# Tuning a minibinder against a VapC family toxin

The target was a VapC family toxin from a type II toxin-antitoxin system of Pseudomonadota.

Target sequence: MFLLDTNIISELRLLSKNKGNTNVLKWASQYDSRLFYTNATVMMEIYRGILRIERRDEIKASILNEWYNTRVKVLFKDRILNITQNTAEICAKLHIPDPSPENDAWIAASAIEHNLILVTRNTKDFEGLGVKLFNPFL

Starting minibinder: MTREQVEEELEAVREAKRLYEERGVSGAYLLDVIYDVLAKLVSYAEDEPEIRQEIKEFLNFLKENREMPPLEKLEKLGEFVEEIIEELDQ

This is the structural model for those sequences.
């Protein structure tokens, strides 16, 4: 089972090209969508990005809000993992010996807690944290 | 906004329809394509206030017709993109 980070969810919205650079779509089509999880941190990042766009382009933000509410929320439904005390204890360990970026640590902590493969473009950001990684862009 | 940009989006709509009919991609995939095309079109239309208003009206049409099948929504989007191309040719 897989935990999808912000970039993967955004890429599933984007039809960047039909082939070759749609490796994410090809990978995703191999699996039942019920195997796809995300967490509250990823959802916050997506919605924060929409709010940032809204300050510059209300029409674009409205389009992205409709996608967020009718596609992203629906895709994951019951599979948006909460941040709990157990998640926080796992996350704290990821800052030792070297601090990690805060949101990355929370995302990795959810994946470790639930024994999920973290699907991300930026596997180097998570190396050494003890999380299983997969980059579908390659 | 260039004709080439809009033609690329029309091709994306046509390809999504082909994949749906021939390869069995989901209706959910068609919705993702629709929102992606609209987001790109509105970005291309930064200096096109009439086209930006038309995109907003198309989004409102989708909101008012949430029960419409995804393929029908995609076909309506294709018609809308073709209208933009015609406007650019004038």
């Amino acid at each position: 089972m897989f935990l999808l980070d912000t970039n993967i969810i955004s890429e599933l919205r984007l039809l960047s090209k039909n082939k070759g650079n749609t490796n994410v779509l090809k990978w995703a089509s191999q699996y039942d969508s019920r195997l796809f999880y995300t967490n509250a941190t990823v959802m916050m990042e997506i919605y924060r990005g929409i709010l940032r766009i809204e300050r510059r382009d209300e029409i674009k933000a409205s389009i992205l809000n409709e996608w967020y509410n009718t596609r992203v929320k629906v895709l994951f439904k019951d599979r948006i993992l909460n941040i709990t005390q157990n998640t926080a204890e796992i996350c704290a360990k990821l800052h030792i010996p070297d601090p990690s970026p805060e949101n990355d640590a929370w995302i990795a902590a959810s994946a470790i807690e639930h024994n999920l493969i973290l699907v991300t473009r930026n596997t180097k950001d998570f190396e050494g944290l003890g999380v299983k990684l997969f980059n579908p862009f390659l | 906004m260039t004709r080439e940009q809009v033609e690329e989006e029309l091709e994306a709509v046509r390809e999504a329809k082909r994949l749906y009919e021939e390869r069995g991609v989901s209706g959910a995939y068609l919705l993702d394509v629709i929102y992606d095309v609209l987001a790109k079109l509105v970005s291309y239309a930064e200096d096109e206030p009439e086209i930006r208003q038309e995109i907003k009206e198309f989004l409102n049409f989708l909101k008012e017709n949430r029960e419409m099948p995804p393929l029908e929504k995609l076909e309506k989007l294709g018609e809308f993109v073709e209208e933009i191309i015609e406007e650019l040719d004038q």

All structures and outcomes here were computed, with a prediction model scoring the interface, and nothing was measured at the bench.

## The binder's second helix and its neighbors

Let's begin with two mutations in the binder, Glu15 to Leu and Val42 to Lys. By the score, this candidate was far inferior to the starting design. Glu15 had no lasting contact, but Val42, on the second helix, had nestled against the target's Ile59, Lys60 and Ile63. A lysine would plausibly suit that greasy, positively charged spot poorly, although the candidate could not be placed reliably enough to check.

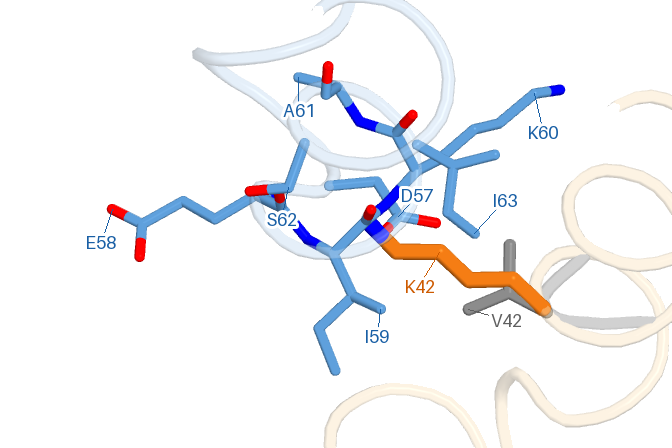
Val42 to Lys is overlaid on the earlier design's pose, with the old side chain gray, the new one orange and target residues, including Ile59, Lys60 and Ile63, blue. Throughout, dashed lines are the polar contacts of just the one model drawn; the discussion ignores those that don't recur across predictions.

The next candidate paired Leu38 to Phe with Arg66 to Gln, and it too was far inferior. Leu38 had rested on the target's Ile63, while Arg66, in a binder loop, had formed a salt bridge with the target's Glu66. No dependable complex emerged, so crowding by the ring and loss of the charge both remained possible causes.

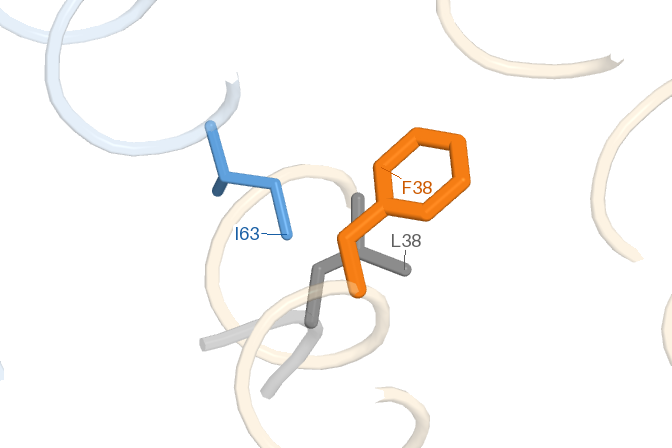
Leu38 to Phe is shown beside the target's Ile63.

Asp36 to Leu with Arg52 to Pro scored far below the start. Asp36 had paired with the target's Arg13 and touched its Leu14, and Arg52 had paired with its Asp57. The new binding position was uncertain. Both charges were gone, and proline, which lacks a backbone amide hydrogen, may also have disturbed the binder's third helix.

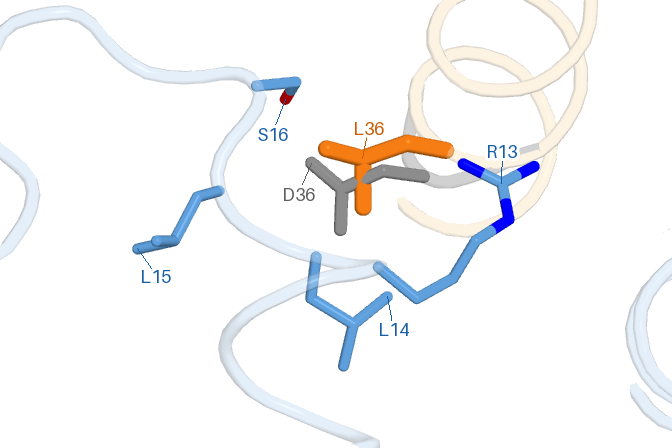
Asp36 to Leu appears with the target's Arg13 through Ser16.

What about Ala28 to Asp with Leu38 to Phe? That candidate was greatly inferior and had no convincing placement. Ala28 had hydrogen-bonded through its backbone to the target's Arg71, and Leu38 had lain against the target's Ile63. Phe38 had now appeared in two setbacks, suggesting limited room there, though it was never tried alone.

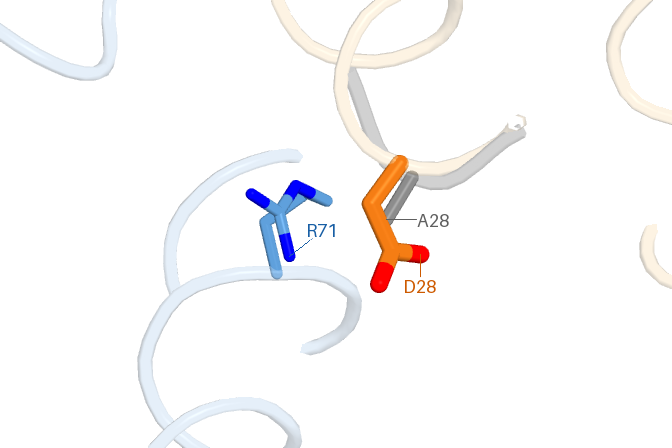
Ala28 to Asp is drawn next to the target's Arg71.

Then came Glu15 to Leu, Asp32 to Phe and Ser43 to Trp, a combination far inferior by the score. Glu15 had lain outside the interface, but Asp32 had made a hydrogen bond to the target's Trp67 and a salt bridge to its Arg71, and Ser43 had hydrogen-bonded to its Lys60. Bulky aromatics probably could not stand in for those small polar groups, though the prediction left their contacts unresolved.

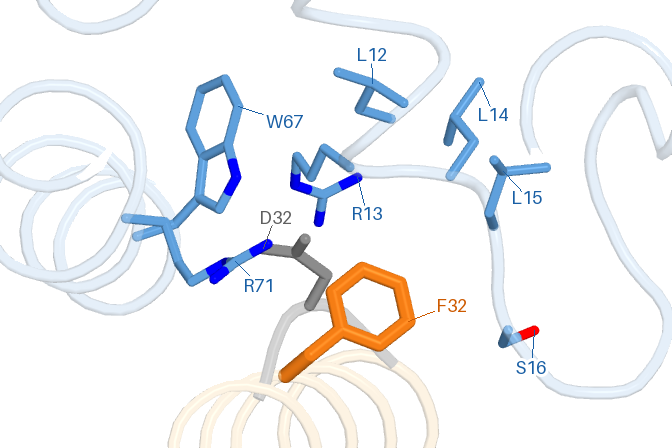
Asp32 to Phe is seen among target residues including Arg13, Trp67 and Arg71.

Tyr20 to His, Glu46 to Arg and Lys73 to Phe together left the score about where it was. These positions, in the binder's first helix, a loop and the fourth helix, had no consistent contact with the target before or after. That likely explains why such different chemistry mattered so little. None was kept.

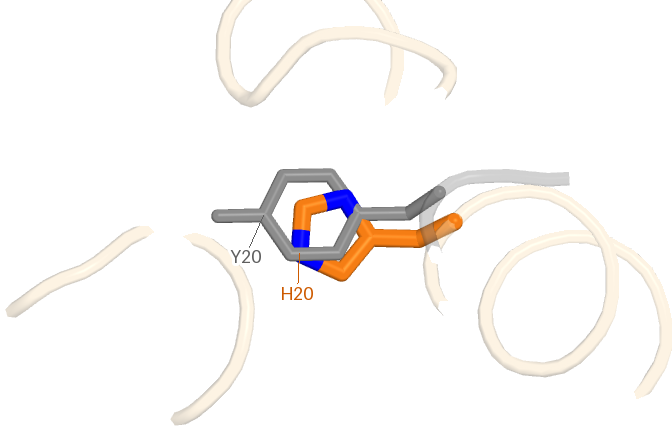
Tyr20 to His is shown with no target residue near enough to draw.

With Asp32 to Gly and Tyr35 to Met, the design became far inferior, and its position on the target was unclear. Consider what was removed. Tyr35 had spread across the target's Ile63, Glu66, Trp67 and Arg71 and hydrogen-bonded to its Thr70, and methionine offers neither a flat ring nor a hydroxyl. Glycine took away the carboxylate that had held the target's Trp67 and Arg71, and it may have loosened the helix too.

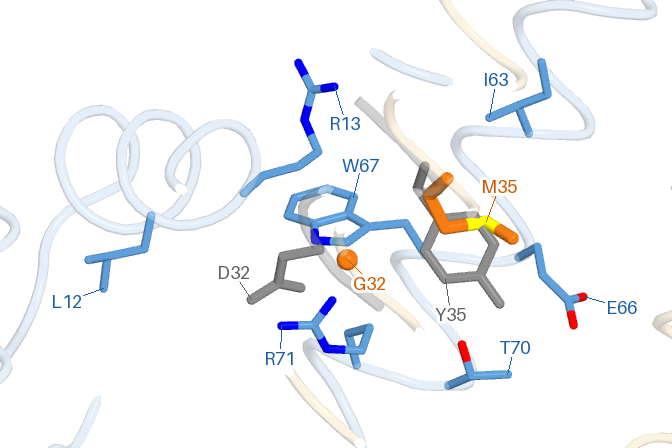
Tyr35 to Met and Asp32 to Gly appear with target residues including Ile63, Trp67, Thr70 and Arg71.

## Around the target's Arg13, Lys17 and Lys60

Asp36 to Tyr with Arg66 to Lys came out roughly level with the start, which remained the current lead. Tyr36 still touched the target's Leu14 but had no salt bridge to its Arg13, and Lys66 no longer held the target's Glu66. Apparently those bridges were dispensable in this setting, unless something the contacts did not reveal made up for them.

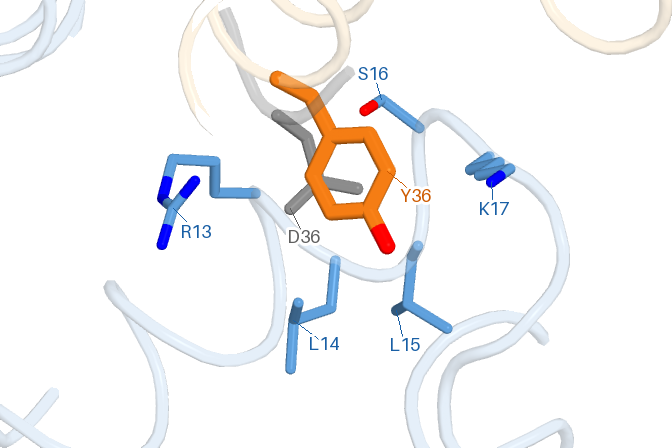
Asp36 to Tyr is shown alongside the target's Arg13 through Lys17.

Another candidate combined Arg52 to Pro with Lys63 to Met and proved far inferior. Arg52 had bridged to the target's Asp57, and Lys63 had leaned on its Glu66. There was no trustworthy complex to inspect, but both candidates carrying Pro52 had fared badly, as might be expected from a distorted helix or a lost charge pair.

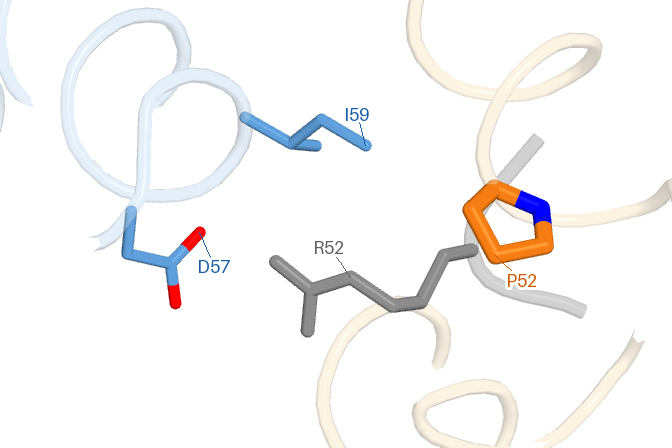
Arg52 to Pro is drawn with the target's Asp57 and Ile59.

Next were Asp36 to Glu and Lys56 to Met. This candidate was superior by the score and became the current lead, carrying both mutations forward. Glu36, longer by one methylene, kept the salt bridge to the target's Arg13 and the contact with its Leu14, and also reached its Lys17. Met56 stayed against the target's Ile59 and added its Ser62. Either the extra reach or an uncharged chain beside isoleucine could have helped.

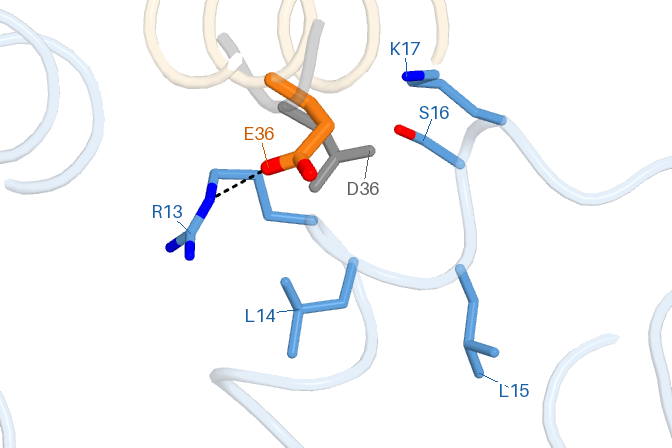
Asp36 to Glu is seen beside the target's Arg13 through Lys17.

On that background, Ala12 to Tyr with Lys40 to Glu made no real difference to the score, and neither was retained. Binder position 12 touched the target's Lys17 with either side chain, while position 40 merely grazed it with either charge. Placing an acid near a lysine was not enough to create a salt bridge.

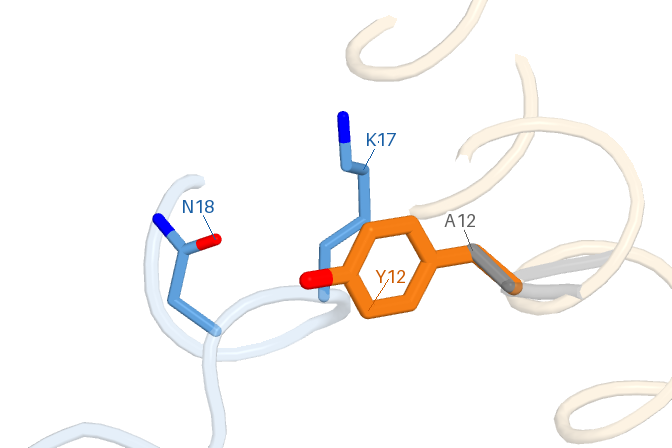
Ala12 to Tyr appears near the target's Lys17 and Asn18.

Gln5 to Glu with Ser43 to Asp gave a superior candidate, and both entered the current lead. Position 5 stayed clear of the target. Where Ser43 had offered the target's Lys60 a hydrogen bond, Asp43 lay against it and formed a salt bridge. That seems the likelier source of the gain, even though it brought a like charge near the target's Asp57 and the binder's Leu31 lost touch with the target's Arg71.

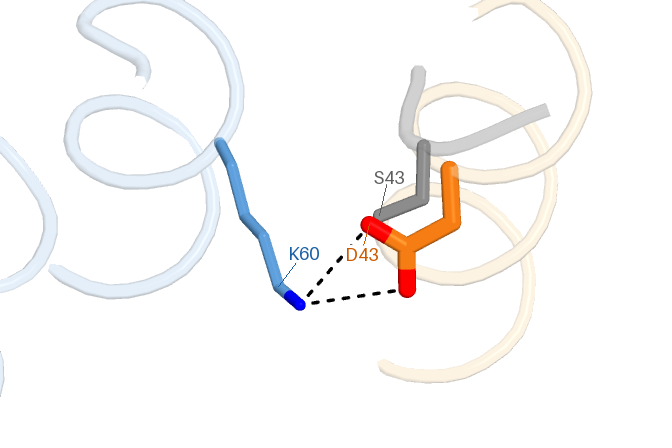
Ser43 to Asp is shown with the target's Lys60.

Changing Glu36 to Asp and Val42 to Ala produced a candidate inferior to the current lead. Asp36 only touched the target's Arg13, without the salt bridge or the contacts with its Leu14 and Lys17. Ala42 kept the target's Lys60 but fell short of its Ile59 and Ile63. Contacts gained elsewhere, including the binder's Arg52 on the target's Ile59, evidently did not offset the shorter side chains.

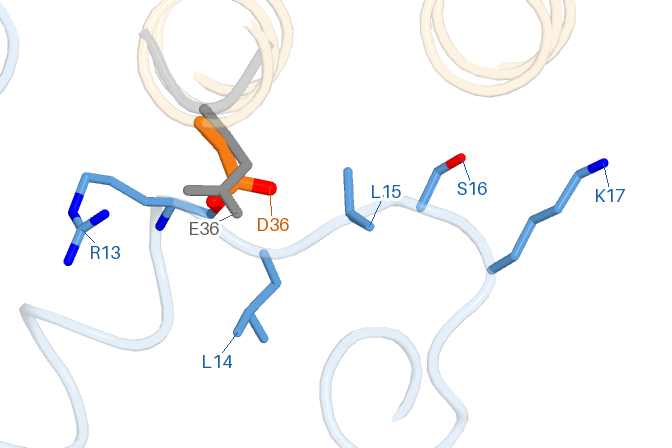
Glu36 to Asp is drawn against the target's Arg13 through Lys17.

Glu36 to Asp with Met56 to Lys, which restored two starting residues, was also inferior. This time Asp36 kept its bridge to the target's Arg13 but missed its Lys17, and Lys56 only brushed its Ile59. The binder's Ala12 and Tyr29 also let go of the target's Lys17 and Ser16, respectively. This supported Glu36 and Met56 as a pair, without separating their contributions.

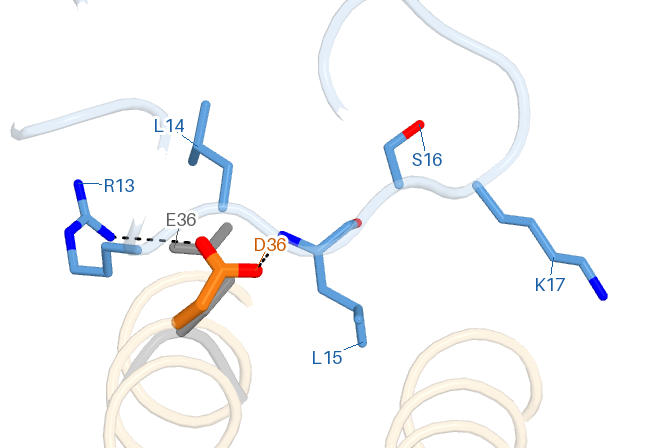
Glu36 to Asp appears with target residues including Arg13, Leu14 and Lys17.

## Along the target's Ser62 to Arg71

Now take Tyr29 to His, Glu57 to Asp and Leu59 to Asn. The score judged this candidate superior, and all three joined the current lead. Leu59 had rested on the target's Ser62, Ile63 and Glu66. Asn59 kept the Ile63 contact and hydrogen-bonded to both the side chain and the backbone of Ser62, so an amide may suit this partly polar patch better. We cannot credit it alone, however. His29 still touched the target's Ser16 but lost tyrosine's hydrogen bond to that backbone, and binder position 57 remained out of contact. Elsewhere, the binder's Tyr35 lost its hydrogen bond to the target's Thr70.

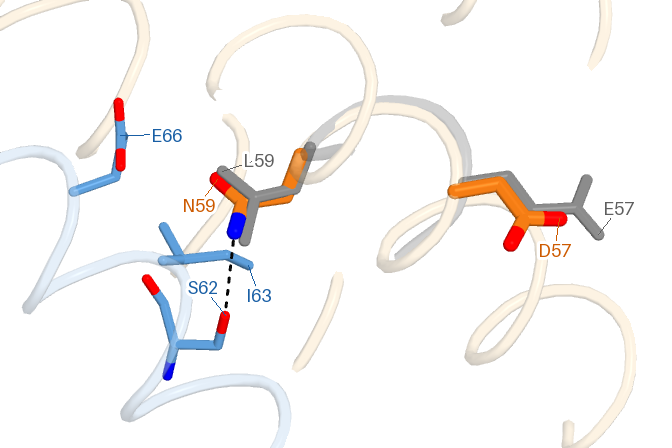
Leu59 to Asn and Glu57 to Asp are shown with the target's Ser62, Ile63 and Glu66.

Ala28 to Arg with Leu38 to Ile was far inferior and yielded no credible binding arrangement. Ala28 had sat against the target's Arg71, where another arginine would bring bulk and repulsion. Isoleucine branches closer to the backbone than leucine and may have fitted less well against the target's Ile63. Either could have been responsible.

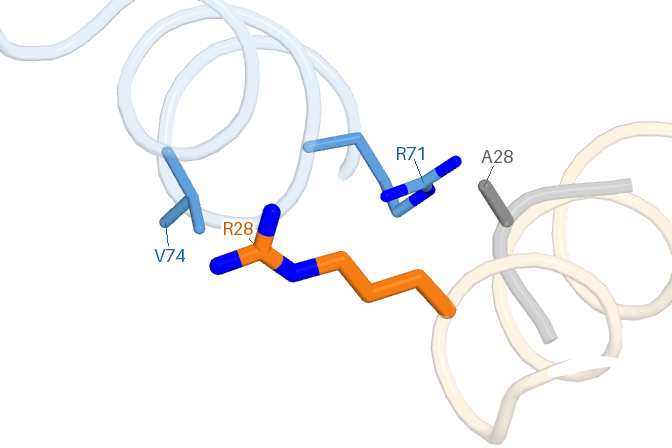
Ala28 to Arg is seen near the target's Arg71 and Val74.

For Leu62 to Tyr with Arg66 to Lys, the result was inferior by the score. Leu62 had only skimmed the target's Glu66, while Arg66 had formed a salt bridge with it and touched the target's Thr70. Neither replacement held a contact, and the binder's Lys40 ended up near the like-charged target Lys17. Since Lys66 had been tolerated earlier, the cost may have come from Tyr62, or arginine may have mattered more in this design.

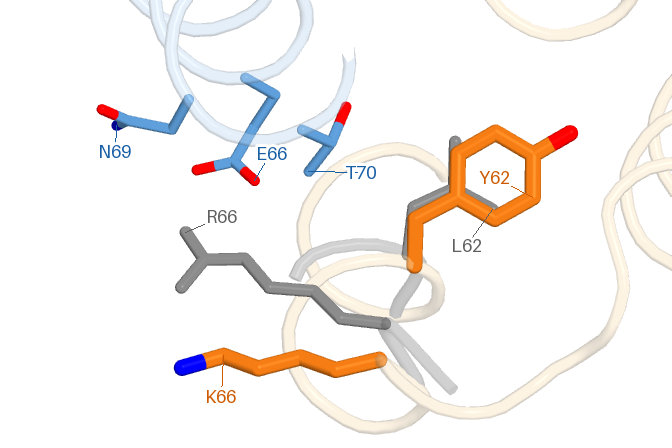
Arg66 to Lys and Leu62 to Tyr appear with the target's Glu66, Asn69 and Thr70.

Glu9 to Tyr, Tyr35 to Trp and Glu36 to Gln made a candidate far inferior to the current lead. Removing the acids erased the salt bridges from Glu9 to the target's Lys17 and from Glu36 to its Arg13, although Gln36 still lay along Arg13 through Leu15. Trp35 touched the target's Glu66 and Trp67 but not its Ile63, and the binder's Asp32 lost its hydrogen bond to Trp67. Lost charge pairing and an ill-fitting ring may both have contributed.

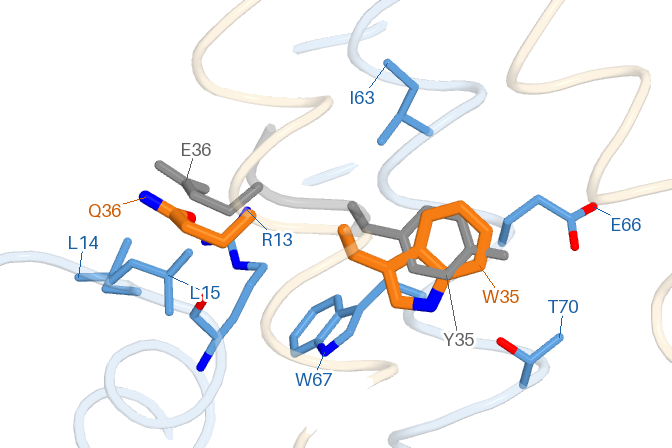
Glu36 to Gln and Tyr35 to Trp are drawn with target residues including Arg13, Leu14, Ile63 and Trp67.

## The interface as a whole

The best design carried Gln5 to Glu, Tyr29 to His, Asp36 to Glu, Ser43 to Asp, Lys56 to Met, Glu57 to Asp and Leu59 to Asn. It was far superior to the start by the score, and its interface was predicted with confidence.

Final sequence: MTREEVEEELEAVREAKRLYEERGVSGAHLLDVIYEVLAKLVDYAEDEPEIRQEIMDFNNFLKENREMPPLEKLEKLGEFVEEIIEELDQ

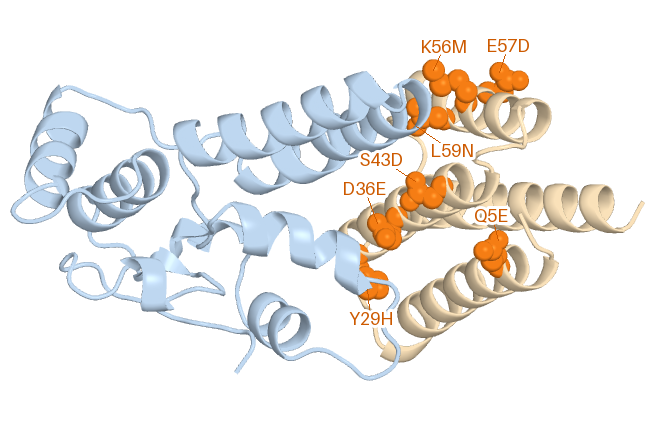
The whole final complex is shown with the target pale blue, the binder pale orange and the side chains that differ from the start as orange spheres.

So what did this target want from a binder? The predictions favored acids facing its basic residues: Asp32 at the target's Arg71 and nearby Trp67, Glu36 at its Arg13, Asp43 at its Lys60 and Glu9 at its Lys17. Among those charges, they favored a snug hydrophobic patch, with the binder's Tyr35, Leu38 and Val42 gathered around the target's Ile63, and a small Ala28 beside its Arg71.

On the binder's third helix, the favored design had a flexible, nonpolar Met56 against the target's Ile59 and a hydrogen-bonding Asn59 at its Ser62. Arg52 and the loop residue Arg66 supplied positive partners for the target's Asp57 and Glu66.

The predictions disfavored designs with proline at binder position 52, charge at 28, a reshaped side chain at 35 or 38, lysine or alanine at 42, or no acid at 32. Changes made only away from the interface did little. Because the mutations always came in groups, each of these single-position preferences is an inference about predicted binding.